# Binding a loop-rich face of a bacterial methyltransferase domain

This site is built largely from loops, where exposed backbone groups and charges of both signs lie beside small hydrophobic patches. A helical binder has to replace the water around those polar groups with suitable partners while fitting an uneven surface.

The target is a methyltransferase domain-containing protein from Pseudomonadota, possibly just one domain of it: MHGTEAPSPWVQRWSHLVPPGRPVLDVACGLGRHMRWFHGRGHPVSGVDRSPEAIAAVAPLGEAVQADIENGPWPFASRRFGGVVVTNYLWRALLPAIVDSVEPGGVLIYETFAAGNETVGKPSRPDFLLQPGELLAACRGLRVVAYEDGFLAPPRFVQRIAAVRMADEEPAARYAL

The starting design is a 66-residue minibinder with two helices at the interface: LDVSPQFDDTEDGLSILAQVLREAERDVRDAGGTDPEAIAEAEAYQRAYDQMLSRLARRLRRSAAQ

Predicted structure:
């Protein structure tokens, strides 16, 4: 899988933390690169996006929810997932709902722009940039397997995390680096 | 409306462009409030993104059919 449809390297690296066969939610899913990735690995997939073109593209893969999650209700209230994936998206008010969507034994894989990005390009608005430590604070109560806050090429500042909601009988090998 | 040439025809590039267009939409709404011209401009940013998604989706379908 190269080029046009490639999942994020961060998502690829930590996708083994999603328990076998458990459902995966892709928030702001776009054309569904991560939904295809997890679907091809045997997971039921759900996606949410405000764009009708995104929804049309991902509907064959699984559950496709058209919603403006910034101006309407969170469509997954009381539901939990084995994987919750967010890339290149931040609406800070939703961080608690996103984290609460992780089931026991499940994982949050989150990667987006961070403070500093305003010095190298767009997005540059503070409300679209994670502040230092913000994903660590949002994931209080989860086991943090990996966390990065730094600079990538092509130039962008990113903060990213892989964090597990521990279950009582989870094997230690499930947290492989 | 200037879409950066660094945003290529990949899903990663479109994901980044989505945030650039969402930022521009938010800036227009914040400056214009309920002004109908500001609302129309903000909606044009969303339509531009939808059109770019549609173009890439069609290209991906053609590639899969080959």
């Amino acid at each position: 899988m190269h080029g046009t449809e490639a999942p994020s390297p961060w998502v690829q690296r930590w996708s083994h933390l999603v328990p076998p066969g458990r459902p995966v939610l892709d928030v702001a899913c776009g054309l569904g690169r991560h939904m295809r990735w997890f679907h091809g690995r045997g997971h039921p997939v759900s996606g949410v996006d405000r764009s009708p073109e995104a929804i049309a593209a991902v509907a064959p893969l699984g559950e496709a929810v058209q919603a403006d999650i910034e101006n309407g209700p969170w469509p997954f209230a009381s539901r939990r997932f084995g994987g919750v994936v967010v890339t290149n998206y931040l609406w800070r008010a939703l961080l608690p709902a996103i984290v609460d969507s992780v089931e026991p034994g499940g994982v949050l894989i989150y990667e987006t722009f961070a403070a500093g990005n305003e010095t190298v390009g767009k997005p540059s608005r503070p409300d679209f940039l994670l502040q230092p430590g913000e994903l660590l604070a949002a994931c209080r109560g989860l086991r943090v397997v990996a966390y990065e806050d730094g600079f990538l090429a092509p130039p962008r500042f990113v903060q990213r995390i892989a964090a597990v909601r521990m279950a009582d009988e989870e094997p230690a090998a499930r947290y492989a680096l | 409306l200037d879409v950066s040439p660094q945003f290529d025809d990949t899903e990663d590039g479109l994901s980044i462009l989505a945030q650039v267009l969402r930022e521009a939409e938010r800036d227009v709404r914040d400056a214009g409030g309920t002004d109908p011209e500001a609302i129309a401009e903000a909606e044009a940013y969303q339509r531009a993104y939808d059109q770019m998604l549609s173009r890439l989706a069609r290209r991906l379908r053609r590639s899969a059919a080959q």

All structures and binding outcomes here come from computation, and none is measured. Each round mutates the best design so far and is compared with it. Mutated positions belong to the binder, and the residues they contact belong to the target unless stated otherwise.

## Helix 1 and the arginine-bearing loops

Round 1 changes E to D at position 23 and Q to F at position 46. The glutamate forms a salt bridge with K122 and hydrogen bonds to the backbone of S124 and R125, while the glutamine hydrogen bonds to R50. Predicted affinity falls sharply. The variant cannot be placed reliably, so its contacts are unknown. Aspartate may be too short to reach the loop, or phenylalanine may suit its polar surroundings poorly.

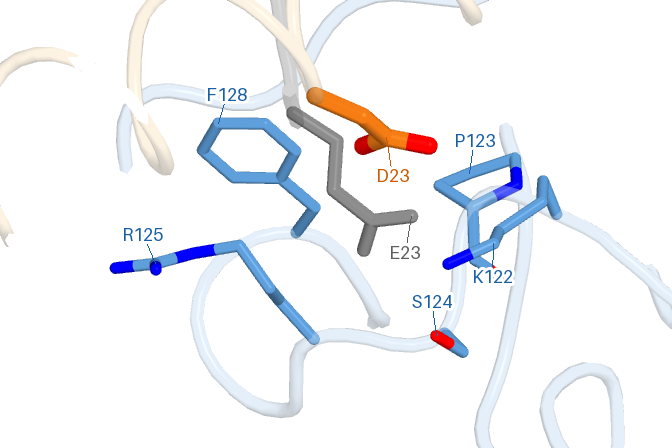
E to D at position 23, overlaid on the earlier pose near target K122, S124 and R125, with the old side chain gray, the new one orange and target residues blue. Throughout, dashed lines are the polar contacts of just the one model drawn; only those that persist from model to model count as bonds in the text.

Round 2 tries E to D at position 11, which touches T4, E5, L31, R33 and R36, and R to K at position 26, which pairs with E70 and lies against W91 and R125. The prediction hardly moves. D11 only grazes G3 and T4, and K26 keeps W91 and R125 but loses E70, suggesting that these salt bridges are dispensable.

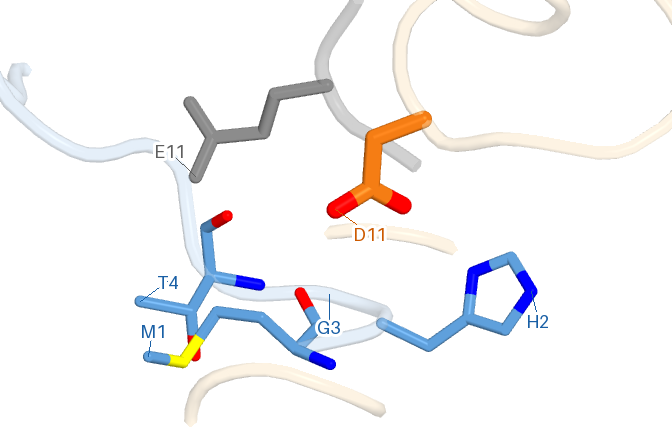
E to D at position 11 near target G3 and T4, with the old binder overlaid on the new pose.

Round 3 brings S to Y at position 15, a hydrogen-bond partner of N88, and D to E at position 30, which pairs with R125. The designs are level in silico. The tyrosine makes only faint contact with T4 and N88, while E30 retains the salt bridge, so either acid seems able to reach R125.

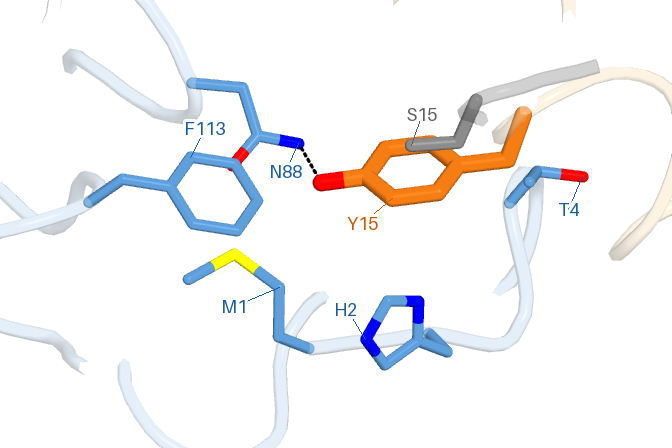
S to Y at position 15 near target T4 and N88, with the old binder overlaid on the new pose.

In round 4, D to N at position 30 alters that same partner of R125, and R to F at position 59 replaces a residue with no stable contact. The result is a large predicted loss. N30 scarcely reaches R125, and F59 finds no partner. Losing the negative charge is a plausible cause, though the phenylalanine could contribute indirectly.

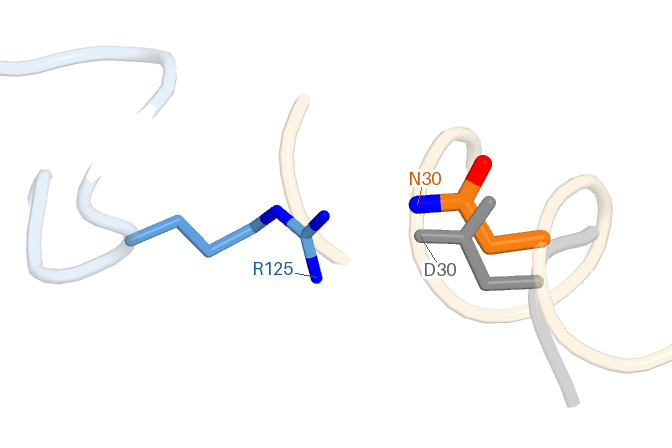
D to N at position 30 beside target R125.

## The target's N-terminus and the E70 region

Round 5 pairs T to R at position 10, which rests against T4, with R to M at the noncontacting position 59. Predicted affinity holds steady. The binder moves, R10 brushes R156 and M59 stays clear of the target. The threonine's contact appears to count for little.

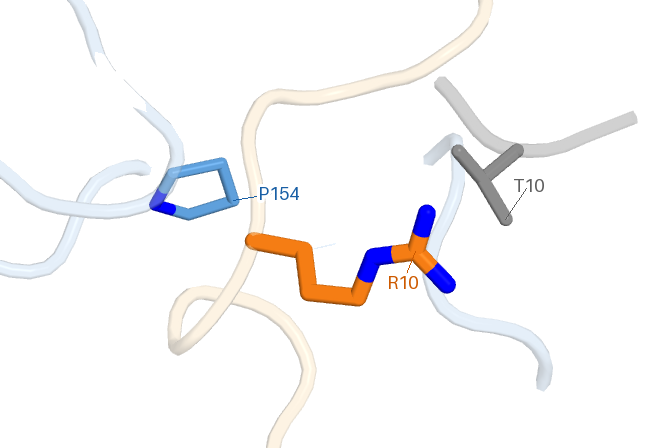
T to R at position 10 with target P154, the old binder overlaid on the new pose.

Round 6 makes R to L at position 22 and D to E at position 27. The arginine pairs with E70 and touches Y89, L90 and F128, and the aspartate pairs with R125. No real change is predicted. L22 keeps only F128, and E27 is barely in reach of R125. New contacts from binder R26 to D127 and F128 may compensate.

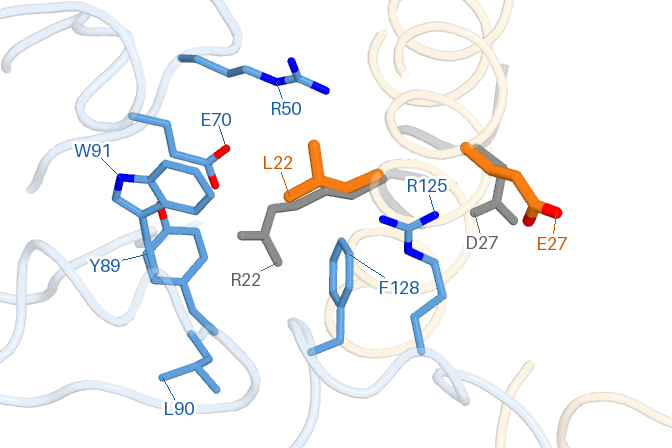
R to L at position 22 and D to E at position 27, with target E70, Y89, R125 and F128.

Round 7 uses T to D at position 10, next to T4, and R to T at position 59, which has no partner. The variant underperforms in silico. D10 still meets T4 and T59 touches nothing, so their own contacts offer no explanation. Binder E11 does lose several contacts, and threonine is a weak helix former.

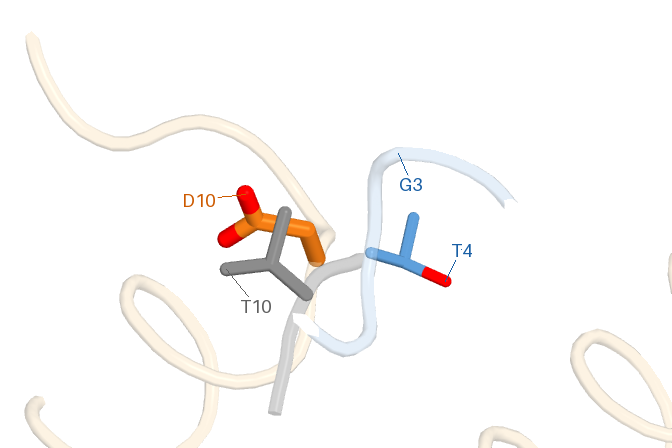
T to D at position 10 beside target G3 and T4.

Round 8 combines E to P at position 11, whose contacts include the R36 salt bridge, with L to N at position 60, which lies against T4 and E5. This is neutral by the score. P11 keeps only E5, and N60 meets G3 and T4. Proline is probably tolerated because it sits at the start of the helix.

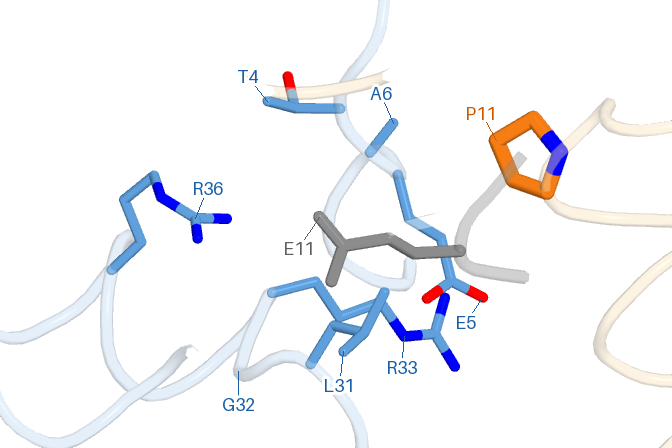
E to P at position 11 among target T4, E5, L31, R33 and R36.

## The hydrophobic patches at L31 and F113

Round 9 introduces A to M at position 57, which touches L31, and L to M at position 60, beside T4 and E5. There is neither a predicted gain nor a loss. M57 keeps L31 and adds the target's A57, while M60 makes only glancing contacts. Flexible side chains seem to fit here without adding much.

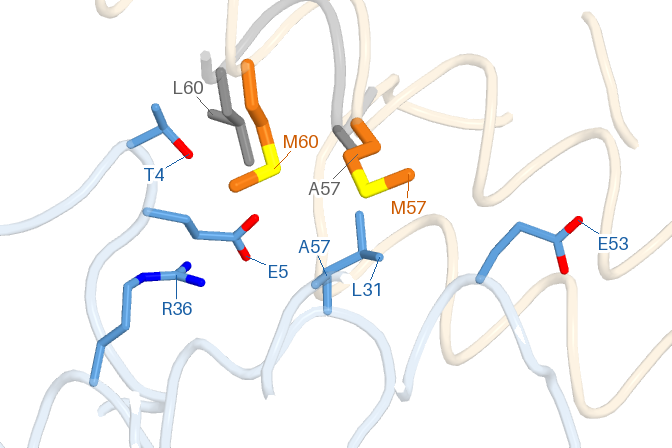
A to M at position 57 and L to M at position 60, near target T4, E5, L31 and A57.

Round 10 changes I to M at position 16, against F113, and Q to L at position 19, which hydrogen bonds to the N88 backbone and touches Y89 and P123. Predicted binding is much the same. M16 stays on F113, and L19 nestles among N88, F113, P123 and F128. Hydrophobic contact may make up for the lost hydrogen bond.

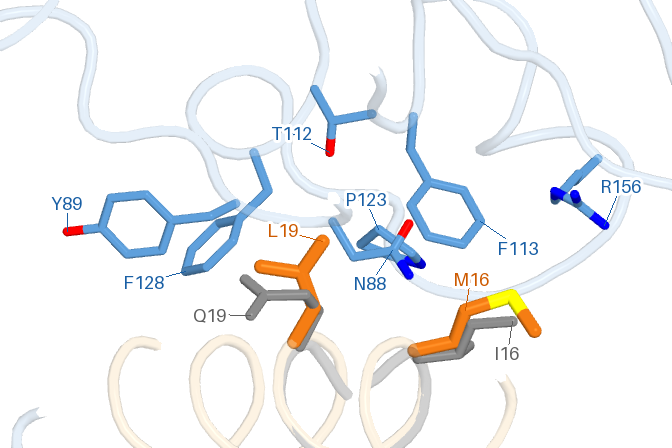
I to M at position 16 and Q to L at position 19, with target N88, F113, P123 and F128.

## Charges along helix 1

Round 11 tests D to N at position 12, which forms salt bridges with R33 and R156, and E to G at position 25, which forms one with R50. The pair is expected to hurt badly. The binder shifts, N12 just skims P154 and R156, and G25 has no lasting contact. Two negative charges disappear and glycine may loosen the helix, but these effects cannot be separated.

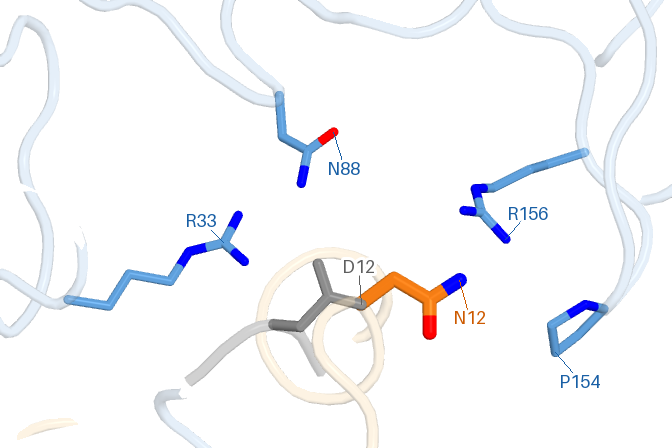
D to N at position 12 near target R33, P154 and R156.

Round 12 makes R to Y at position 22, the partner of E70, and D to F at position 27, a partner of R125. Predicted affinity falls. Y22 hydrogen bonds to E70 and touches R50 and F128, while F27 leans on R125. Since leucine at 22 is tolerated with an acid at 27, losing that acid may matter more, although two bulky rings could also disturb the fit.

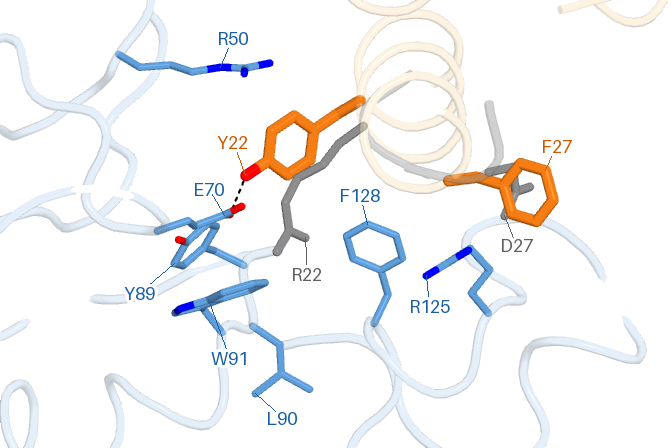
R to Y at position 22 and D to F at position 27, with target R50, E70, R125 and F128.

Round 13 changes D to E at position 12, paired with R33 and R156, and S to K at position 15, hydrogen bonded to N88. The variant outperforms in silico and becomes the best design so far, carrying both mutations forward. E12 has no consistent contact, while K15 forms a salt bridge with E5 despite lying near R33. The lysine's reach and charge may help, but neither mutation is tested alone. The salt bridges at position 12 appear unnecessary here.

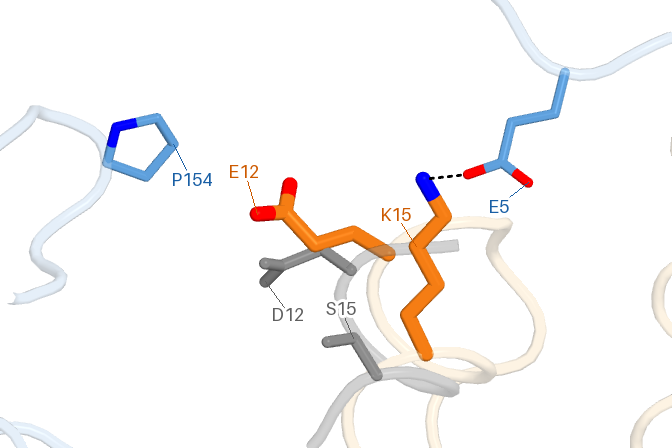
D to E at position 12 and S to K at position 15, with target E5 and P154 and the old binder overlaid on the new pose.

## The face of helix 2

Round 14 tries Q to E at position 46, now resting against R50, and A to L at position 57, against L31. It is far inferior by the score. The binder repositions, E46 touches R50 without a salt bridge, and L57 trades L31 for the target's A57. Both rounds that replace Q46 give large predicted losses, which casts suspicion on that position, though branched leucine may also crowd where methionine fits.

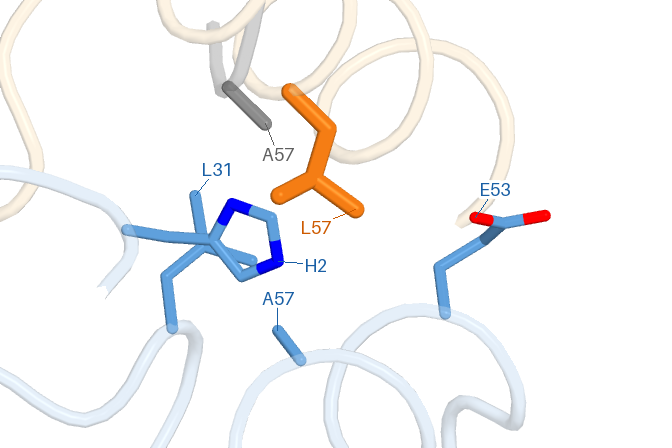
A to L at position 57 near target L31, E53 and A57.

Round 15 brings L to I at position 60, which touches G3, T4 and E5, and A to H at position 64, which touches H2. A predicted loss follows. I60 keeps T4 and E5, and H64 hydrogen bonds to E5. The contacts give no clear reason, though both replacements favor helices less than the originals.

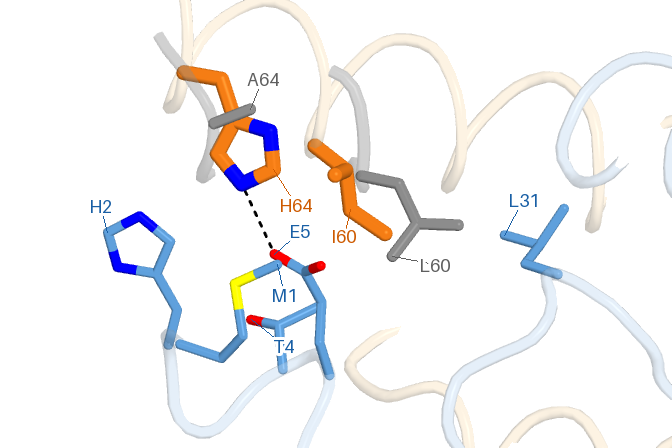
L to I at position 60 and A to H at position 64, near target H2, T4 and E5, with the old binder overlaid on the new pose.

Round 16 pairs A to N at position 57, beside L31, with L to Y at position 60, beside G3, T4 and E5. The computed outcome is a tie. N57 retains L31, and Y60 adds L31 to the leucine's contacts. This end of the helix seems to accept varied chemistry.

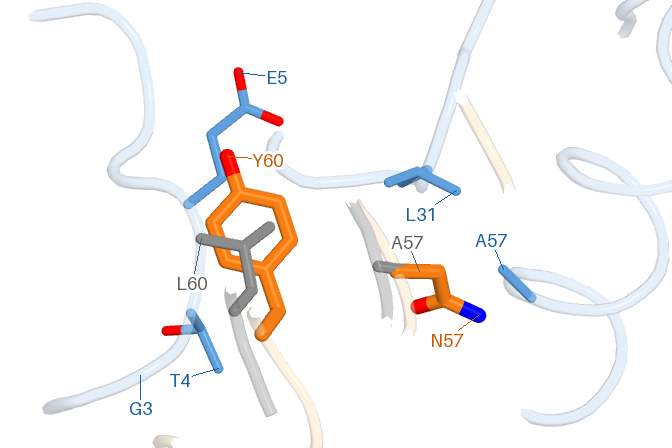
A to N at position 57 and L to Y at position 60, with target G3, T4, E5 and L31.

## Positions facing R125 and L31

Round 17 changes Q to E at position 6, which has no stable contact, and R to Q at position 26, which pairs with E70 and touches W91, F128 and the like-charged R125. Predicted affinity rises, and both mutations are kept. E6 still has no partner, while Q26 gives up E70 and retains the other three. Relief of repulsion from R125 is a likely reason and fits the lack of gain with lysine, though E6 may contribute at longer range.

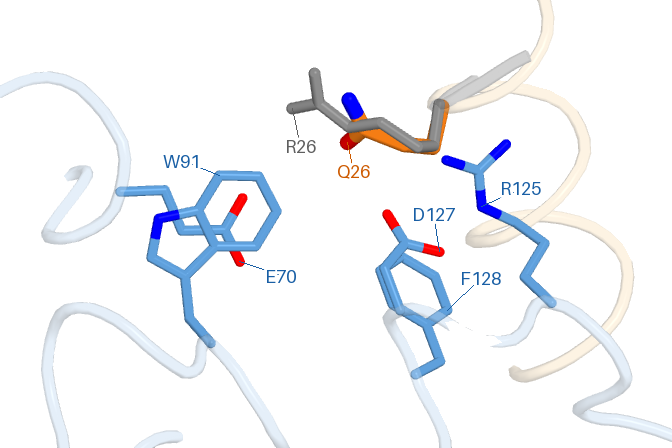
R to Q at position 26 among target E70, W91, R125 and F128.

Round 18 makes a single mutation, L to A at position 53, where the leucine touches the target's L31, E53 and A54. It is expected to help and is kept. The alanine touches only the target's E53. Binder Y45 and Y49 gain hydrogen bonds to K122 and S51 respectively, while binder E23 loses its K122 salt bridge. The smaller side chain probably lets helix 2 settle more favorably.

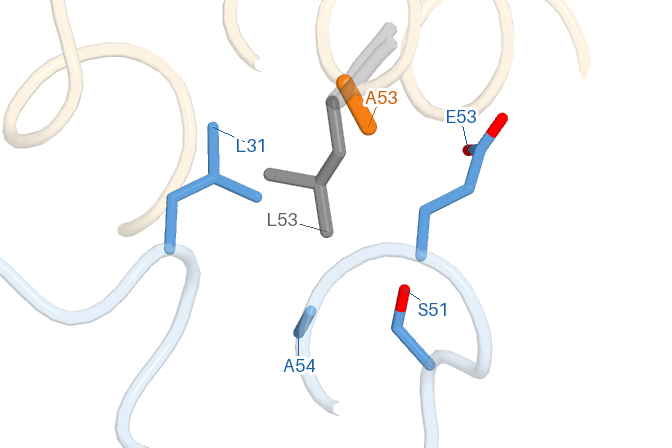
L to A at position 53 near target L31, S51, E53 and A54.

## What the site favors

The best design overall carries E6, E12, K15, Q26 and A53, has a confidently modelled interface, and far outperforms the start in silico: LDVSPEFDDTEEGLKILAQVLREAEQDVRDAGGTDPEAIAEAEAYQRAYDQMASRLARRLRRSAAQ

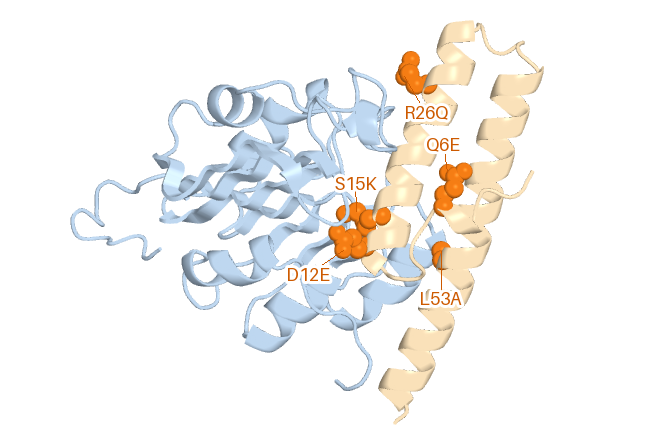
The final complex, with the target pale blue, the binder pale orange and side chains that differ from the start as orange spheres.

The predictions favor an acidic helix 1 facing the target's arginines. Binder E23 hydrogen bonds to the backbone of S124 and R125, acids at 27 and 30 pair with R125, and E25 pairs with R50. Neutral glutamine appears to suit position 26. Lysine is favored at 15, though its partner is uncertain: in the final model it hydrogen bonds to target A28 and T87 instead of pairing with E5.

Hydrophobic contact comes from binder L14, L56 and L60 on target L31, and from binder I16 on target F113. On helix 2, the predictions favor a small residue at 53, the only mutation tested alone, with binder Y45 and Y49 supplying hydrogen bonds. Positions 11 and 60 accept several chemistries.

The changes to avoid are shortening binder E23, replacing Q46, putting glycine at 25 and removing the charge at 27 or 30. Each accompanies a predicted loss, but always alongside a second mutation, so these cautions remain inferences.